# Minibinder substitutions against a Flavobacteriales heme oxygenase

The target was a Flavobacteriales heme oxygenase, a member of the enzyme family that opens the heme ring.

Target sequence: MMLSDYLKEKTAAYHSEIEEKLESNKLFNSTFTDKNYYKMLQVNHIFLKSYEDSIKQFLNEKDLENLALTKLDKLVLIERDLQELGLEEIKTQKQFELHNRAEAIGALYVIEGSMLGGNVIAKTLKKYPFLENKSFNYFGHYGENLGHIWKTFIAYINQEFTTEEEKQLVFEGTRKAYEDLIAFA

The site was mostly helical, combining nonpolar side chains, exposed glycines and several lysines. The starting binder had 69 residues, forming three helices and a short aromatic tail.

Starting binder: MLTEEEEDIVYDALNEFNEELNESDDDITDEEFQKLLKKAVDKVKKGLGLKDEGSEPEALKLMMSFFFF

All structures and binding outcomes here were computed, and none were measured. Target residues are labelled as such below, and all others belong to the binder.

## Candidate 1: F17W/L21E/F33M/L60V

Phe17, Leu21 and Phe33 all lay against target Val120, while Leu60 grazed target Phe28. Together, the substitutions likely made a much looser binder than the starting design, which remained the running best.

No reliable bound structure emerged. Reshaping a nonpolar cluster while putting a charge into it may have been too disruptive.

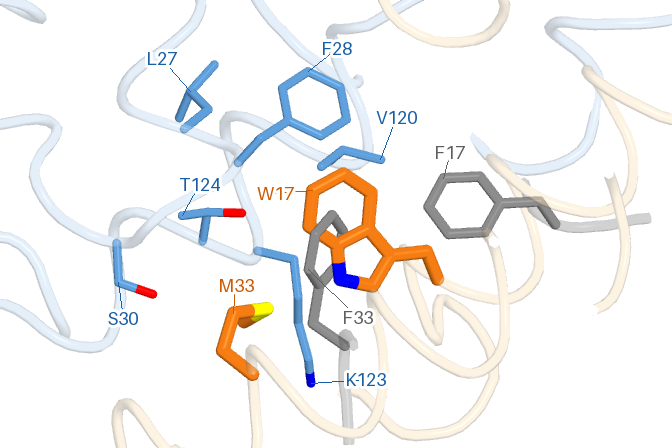
F33M and F17W near target Phe28, Val120 and Thr124, with old side chains gray, new ones orange and target residues blue. Each close-up shows one of several predicted models, with close polar atoms joined by dashes; the text counts only contacts that most of the models share.

## Candidate 2: I28S/F33I/F69V

Ile28 and Phe33 both touched target Thr124, and the terminal Phe69 rested on target Ser24, Met40 and Ser114. With these substitutions introduced, predicted affinity fell, and they were dropped.

Ser28 made no lasting contact, Ile33 lost target Val120, and Val69 moved to target Tyr109, Gly113 and Trp150. Either the thinner nonpolar cover or the shifted tail could have been responsible.

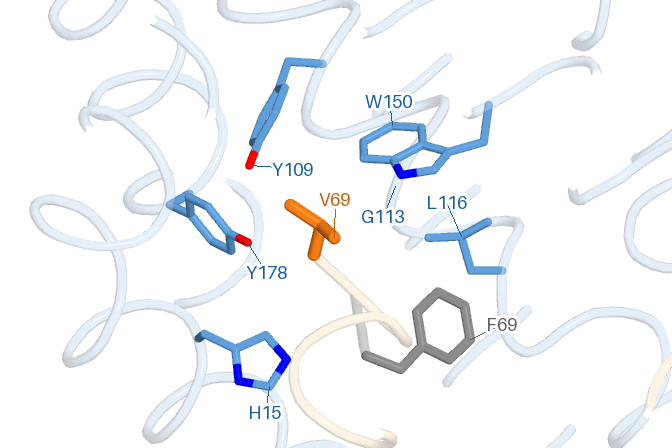
F69V near target Tyr109, Gly113 and Trp150, with the old binder laid onto the new pose.

## Candidate 3: D26A/F33Y/F69M

Loop residue Asp26 brushed target Lys123, Phe33 covered target Val120 and Thr124, and Phe69 lay against target Met40. Modelled affinity after the changes stood below that of the running best, which was kept.

Ala26 and Met69 made only glancing contacts. Tyr33 hydrogen-bonded to target Thr124 and the backbone of target Leu27, perhaps a poor exchange for nonpolar packing.

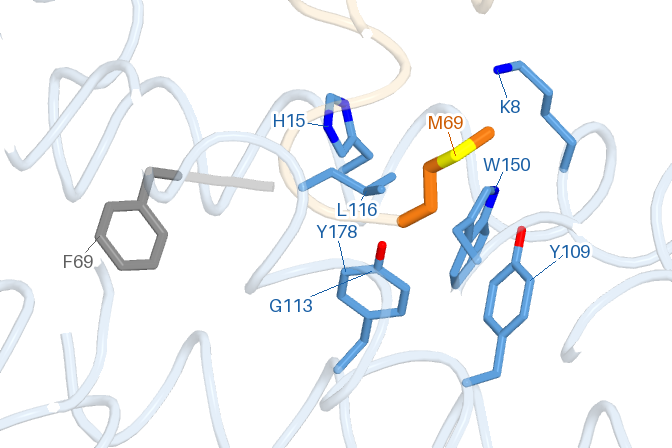
F69M near target His15, Gly113 and Trp150, with the old binder laid onto the new pose.

## Candidate 4: L37Y

Leu37, in helix 2, sat against target Phe28. Given L37Y, binding was expected to diminish, and leucine stayed.

Tyr37 reached the same ring, but nearby Ile28 lost target Thr124 and Asp30 lost its packing with target Ser30. The bulkier side chain may have nudged its neighbours away.

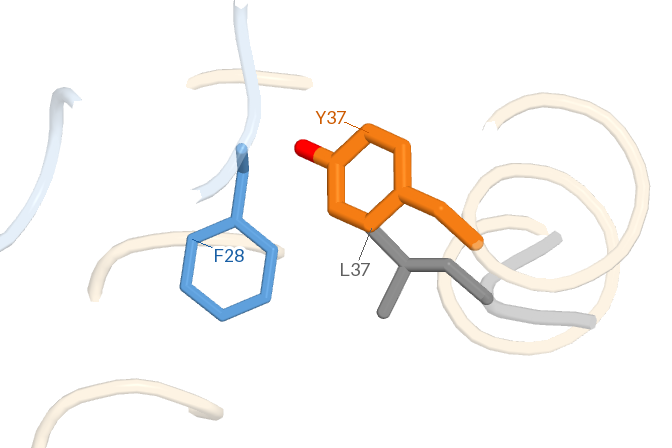
L37Y beside target Phe28.

## Candidate 5: M1R

Met1, at the N-terminus, leaned on target Asp5. The prediction classed M1R as affinity-enhancing, and it became the running best.

Arg1 formed a salt bridge with that aspartate. A positive charge probably suited this acidic edge, which also held target Glu9, better than a neutral methionine.

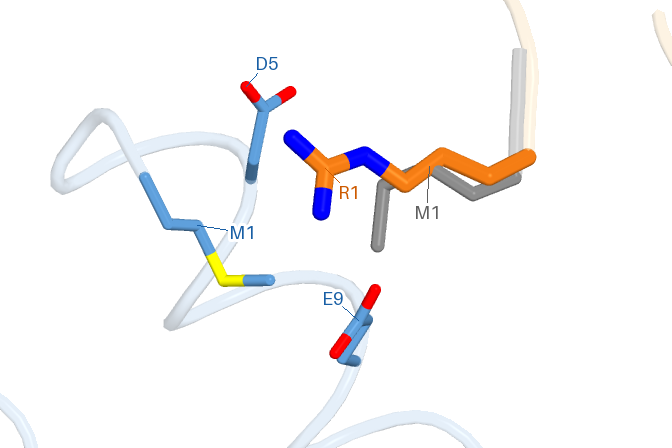
M1R near target Met1, Asp5 and Glu9.

## Candidate 6: N18S/L21V/N22Y/F68L

In helix 1, Asn18 hydrogen-bonded to target Asn119, Leu21 lay across target Asn119, Val120 and Lys123, and Asn22 touched target Gly143. In the tail, Phe68 met target His15, Tyr109, Gly113 and Trp150. The variant was predicted to be better able to bind, and all four substitutions were carried forward.

Ser18 bonded to target Asn119 through both side chain and backbone, Val21 kept target Lys123, and Tyr22 spread over target Asn119, Gly143 and Glu144. Leu68 made backbone hydrogen bonds to target Gly113 and Tyr178. Smaller side chains may have allowed a closer backbone approach, though no substitution could be credited alone.

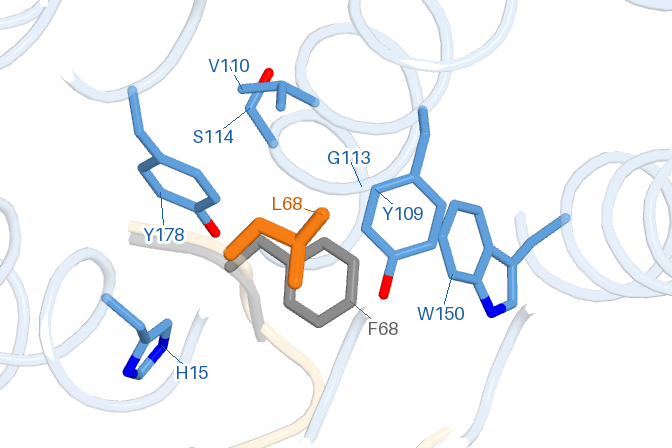
F68L among target Tyr109, Gly113, Trp150 and Tyr178.

## Candidate 7: I28V/D30S/F33A/F66G

Ile28 touched target Lys123 and Thr124, Asp30 paired with target Lys127, and Phe33 covered target Phe28, Val120 and Thr124. Phe66 only skimmed the surface. This set likely loosened binding greatly and was discarded.

The complex could not be modelled with confidence. Removing both nonpolar bulk and a salt-bridging charge plausibly left helix 2 with little grip.

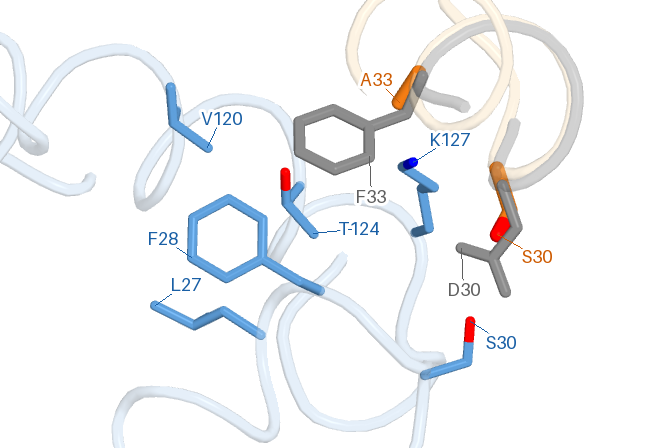
F33A and D30S near target Phe28, Val120, Thr124 and Lys127.

## Candidate 8: S18A/F66H/F67M/L68F

Ser18 bonded to target Asn119, Phe66 grazed target Lys8, Phe67 lay on target Phe28, Leu116 and Gly117, and Leu68 sat at target Gly113. With these changes, computed affinity fell sharply, so the running best stood.

Ala18 lost the hydrogen bonds, His66 rested on target Lys8, and Met67 kept the old packing partners. Phe68 moved toward target Ser24 and Leu27, giving up the backbone bonds to target Gly113 and Tyr178. The losses at positions 18 and 68 seemed the likeliest causes.

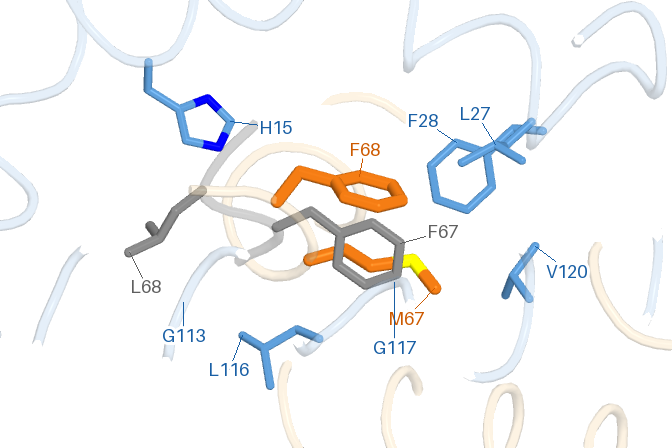
L68F and F67M near target His15, Leu27, Phe28 and Gly117.

## Candidate 9: Y22R/D27N/F33G

Tyr22 covered target Asn119, Gly143 and Glu144, Asp27 sat near the like-charged target Glu132, and Phe33 filled the patch around target Val120. Predicted affinity afterwards stood far below that of the running best, and nothing was retained.

Arg22 kept similar packing and Asn27 hydrogen-bonded to target Glu132, but Gly33 had no stable contact. Glycine removes the ring and tends to destabilize helices, making it the main suspect.

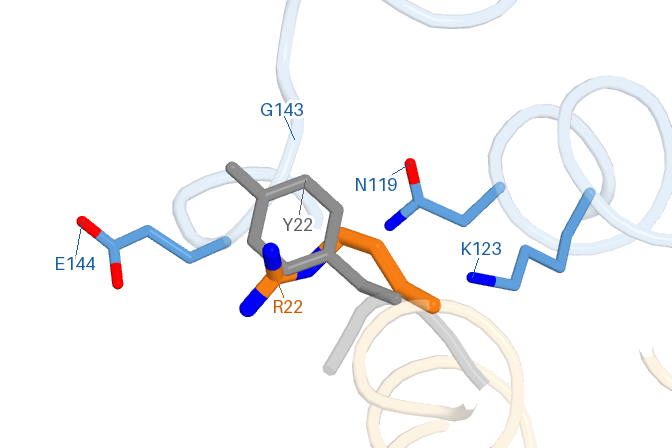
Y22R near target Asn119, Gly143 and Glu144.

## Candidate 10: D27S

Asp27, in the loop after helix 1, lay close to target Glu132. Given D27S, binding was expected to be essentially unaltered, and the running best was kept.

Ser27 made no persistent contact, and Asp26 lost its salt bridge to target Lys123. Either the repulsion had been minor or that loss offset its relief.

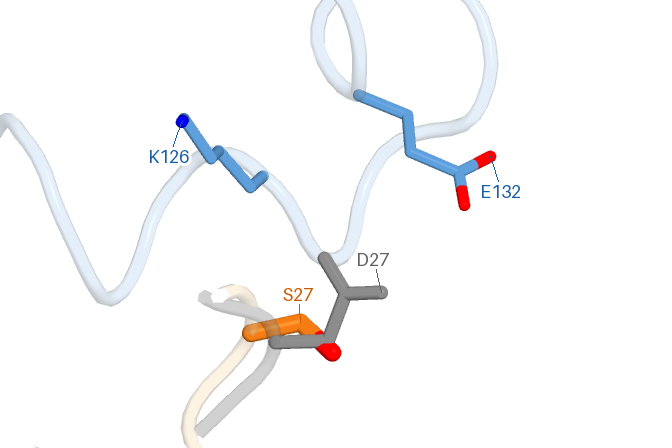
D27S near target Lys126 and Glu132.

## Candidate 11: E4H/Y11E/F67M

Glu4 had no regular partner, Tyr11 lay along target Gly147, Trp150 and Lys151, and Phe67 touched target Phe28, Leu116 and Gly117. The combination was classed as affinity-enhancing in the prediction and became the running best.

His4 touched target Met2 and hydrogen-bonded to target Asp5, Glu11 hydrogen-bonded to target Trp150, and Met67 preserved the phenylalanine's contacts. Glu7 also gained a salt bridge with target Lys8. Better charge matching along helix 1 may explain the gain. F67M had also appeared in candidate 8, so its own effect remained unclear.

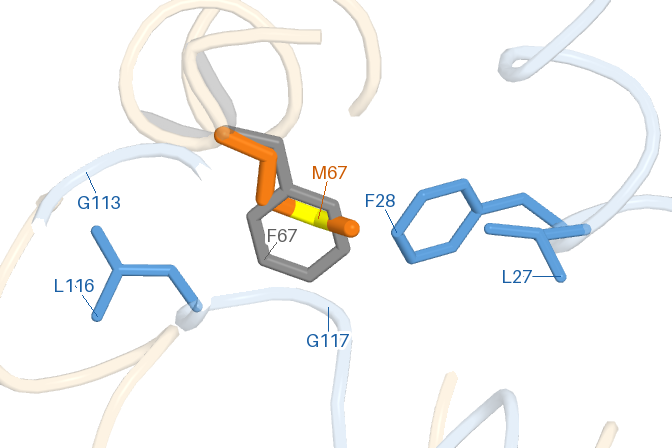
F67M beside target Phe28, Leu116 and Gly117.

## Candidate 12: F66R

Phe66, at the end of helix 3, rested against target Lys8. The F66R variant was predicted to be about as able to bind, and was not adopted.

Arg66 stayed against the lysine despite their like charges, while the tail's contacts shifted. Solvent exposure may have softened the repulsion.

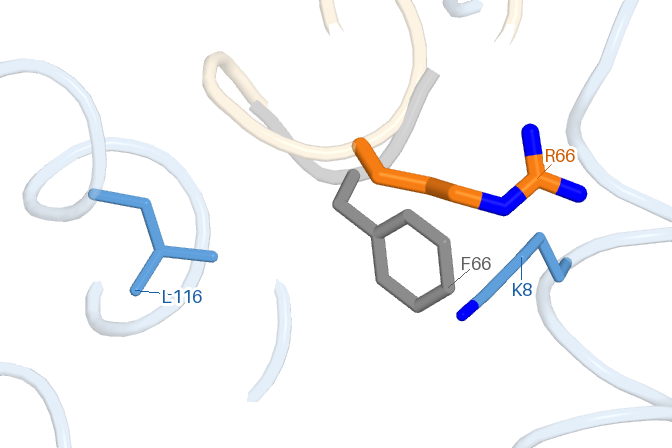
F66R near target Lys8 and Leu116.

## Candidate 13: R1Q/Y22F/D30E/L68F

Arg1 by now paired with target Glu9, Tyr22 covered target Gly143 and Glu144, Asp30 paired with target Lys127, and Leu68 lay on target Tyr109 and Gly113. These substitutions likely made a far looser binder and were set aside.

Phe22 and Glu30 largely preserved their contacts, but Gln1 lost the salt bridge. Phe68 again moved toward target Ser24 and Leu27 and lost the bonds to target Gly113 and Tyr178, suggesting that leucine seated the tail better.

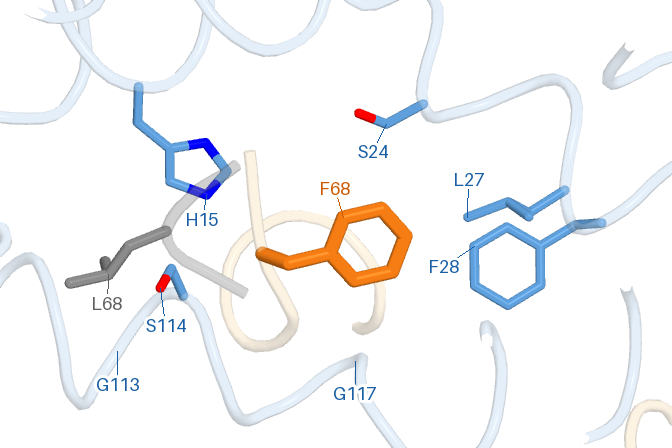
L68F near target His15, Ser24, Leu27 and Gly113.

## Candidate 14: F69V

Phe69 occupied a pocket lined by target Ile18, Leu22, Asn44, Ser114 and Leu181. With F69V introduced, modelled affinity held about steady, and phenylalanine stayed.

Val69 kept the backbone hydrogen bond to target Ser24 but packed only against target Ser114. The contacts did not explain why the lost packing cost so little. Unlike in candidate 2, which had a different background, the valine stayed in place.

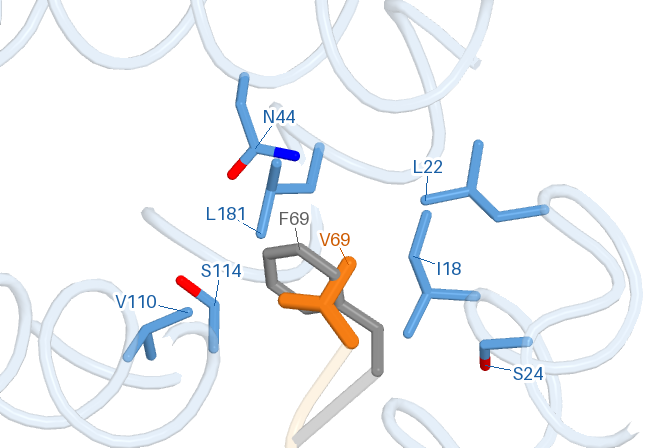
F69V among target Ile18, Leu22, Ser24, Ser114 and Leu181.

## Candidate 15: D27Y

Asp27 had no consistent target partner in the running best. Computed affinity after D27Y stood lower, and the substitution was dropped.

Tyr27 leaned on target Lys126, while the salt bridges from Asp26 to target Lys123 and from Glu7 to target Lys8 disappeared. Since serine had been tolerated here, the ring's bulk was a likelier cause than the missing charge.

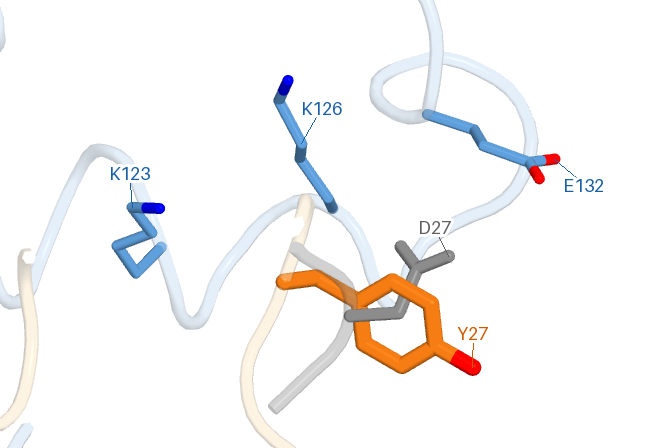
D27Y near target Lys123, Lys126 and Glu132.

## Candidate 16: F17I/D30A/M64L

Phe17 touched target Phe28 and Val120, Asp30 paired with target Lys127, and Met64 lay on target Asn25 and Phe28. Given these changes, binding was expected to be greatly diminished, and the running best remained.

Leu64 reproduced the methionine's contacts, but Ile17 only grazed target Val120 and Ala30 could not form the salt bridge. Those two losses probably mattered most.

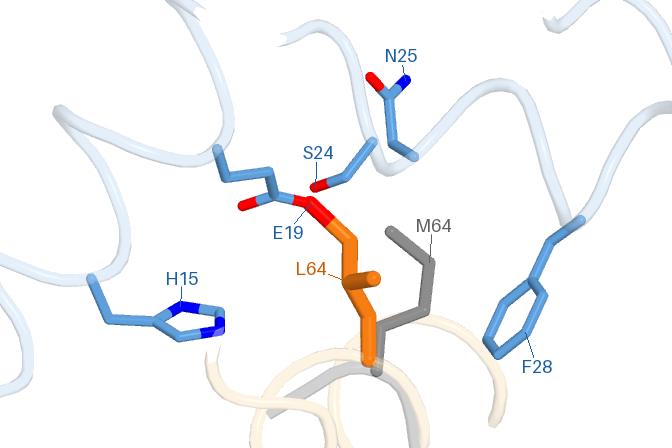
M64L near target His15, Asn25 and Phe28.

## The overall best design

Candidate 11 was the best design, carrying M1R/E4H/Y11E/N18S/L21V/N22Y/F67M/F68L. Its interface was modelled with confidence, and it was predicted to bind far better than the start.

Final binder: RLTHEEEDIVEDALNEFSEEVYESDDDITDEEFQKLLKKAVDKVKKGLGLKDEGSEPEALKLMMSFMLF

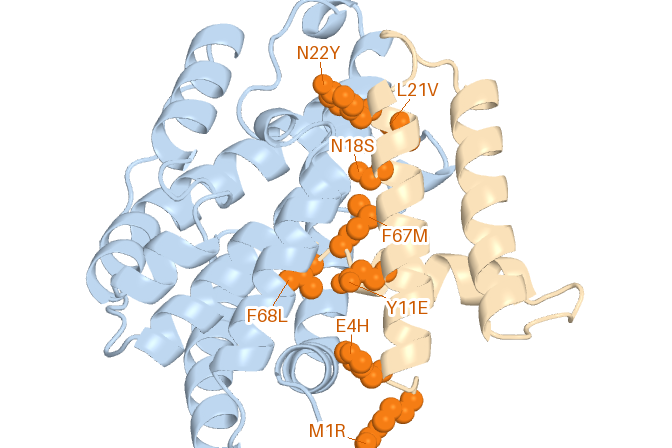
The whole final complex, with the target pale blue, the binder pale orange and side chains that differ from the start as orange spheres.

## What the target wants from a binder

The predictions favored nonpolar cover over target Phe28, Val120 and Thr124, supplied by Phe17, Ile28, Phe33 and Leu37, with Met64 and Met67 alongside. Every candidate that replaced Phe17 or Phe33 fared worse, although always with other substitutions present.

They also favored complementary polar groups around that patch. Arg1 and His4 faced target Asp5 and Glu9, Glu11 bonded to target Trp150, and Glu7, Asp12, Asp26 and Asp30 paired with target lysines. Near target Asn119, the preferred combination was a small hydrogen-bonding Ser18, a compact Val21 and a broad Tyr22.

In the tail, the models preferred leucine at 68, with its backbone bonded to target Gly113 and Tyr178, while positions 66 and 69 each tolerated a very different side chain. They argued against tyrosine at 27 or 37 and, less directly, against phenylalanine at 68, losing the charge at 1 or 30, and thinning the central nonpolar cluster.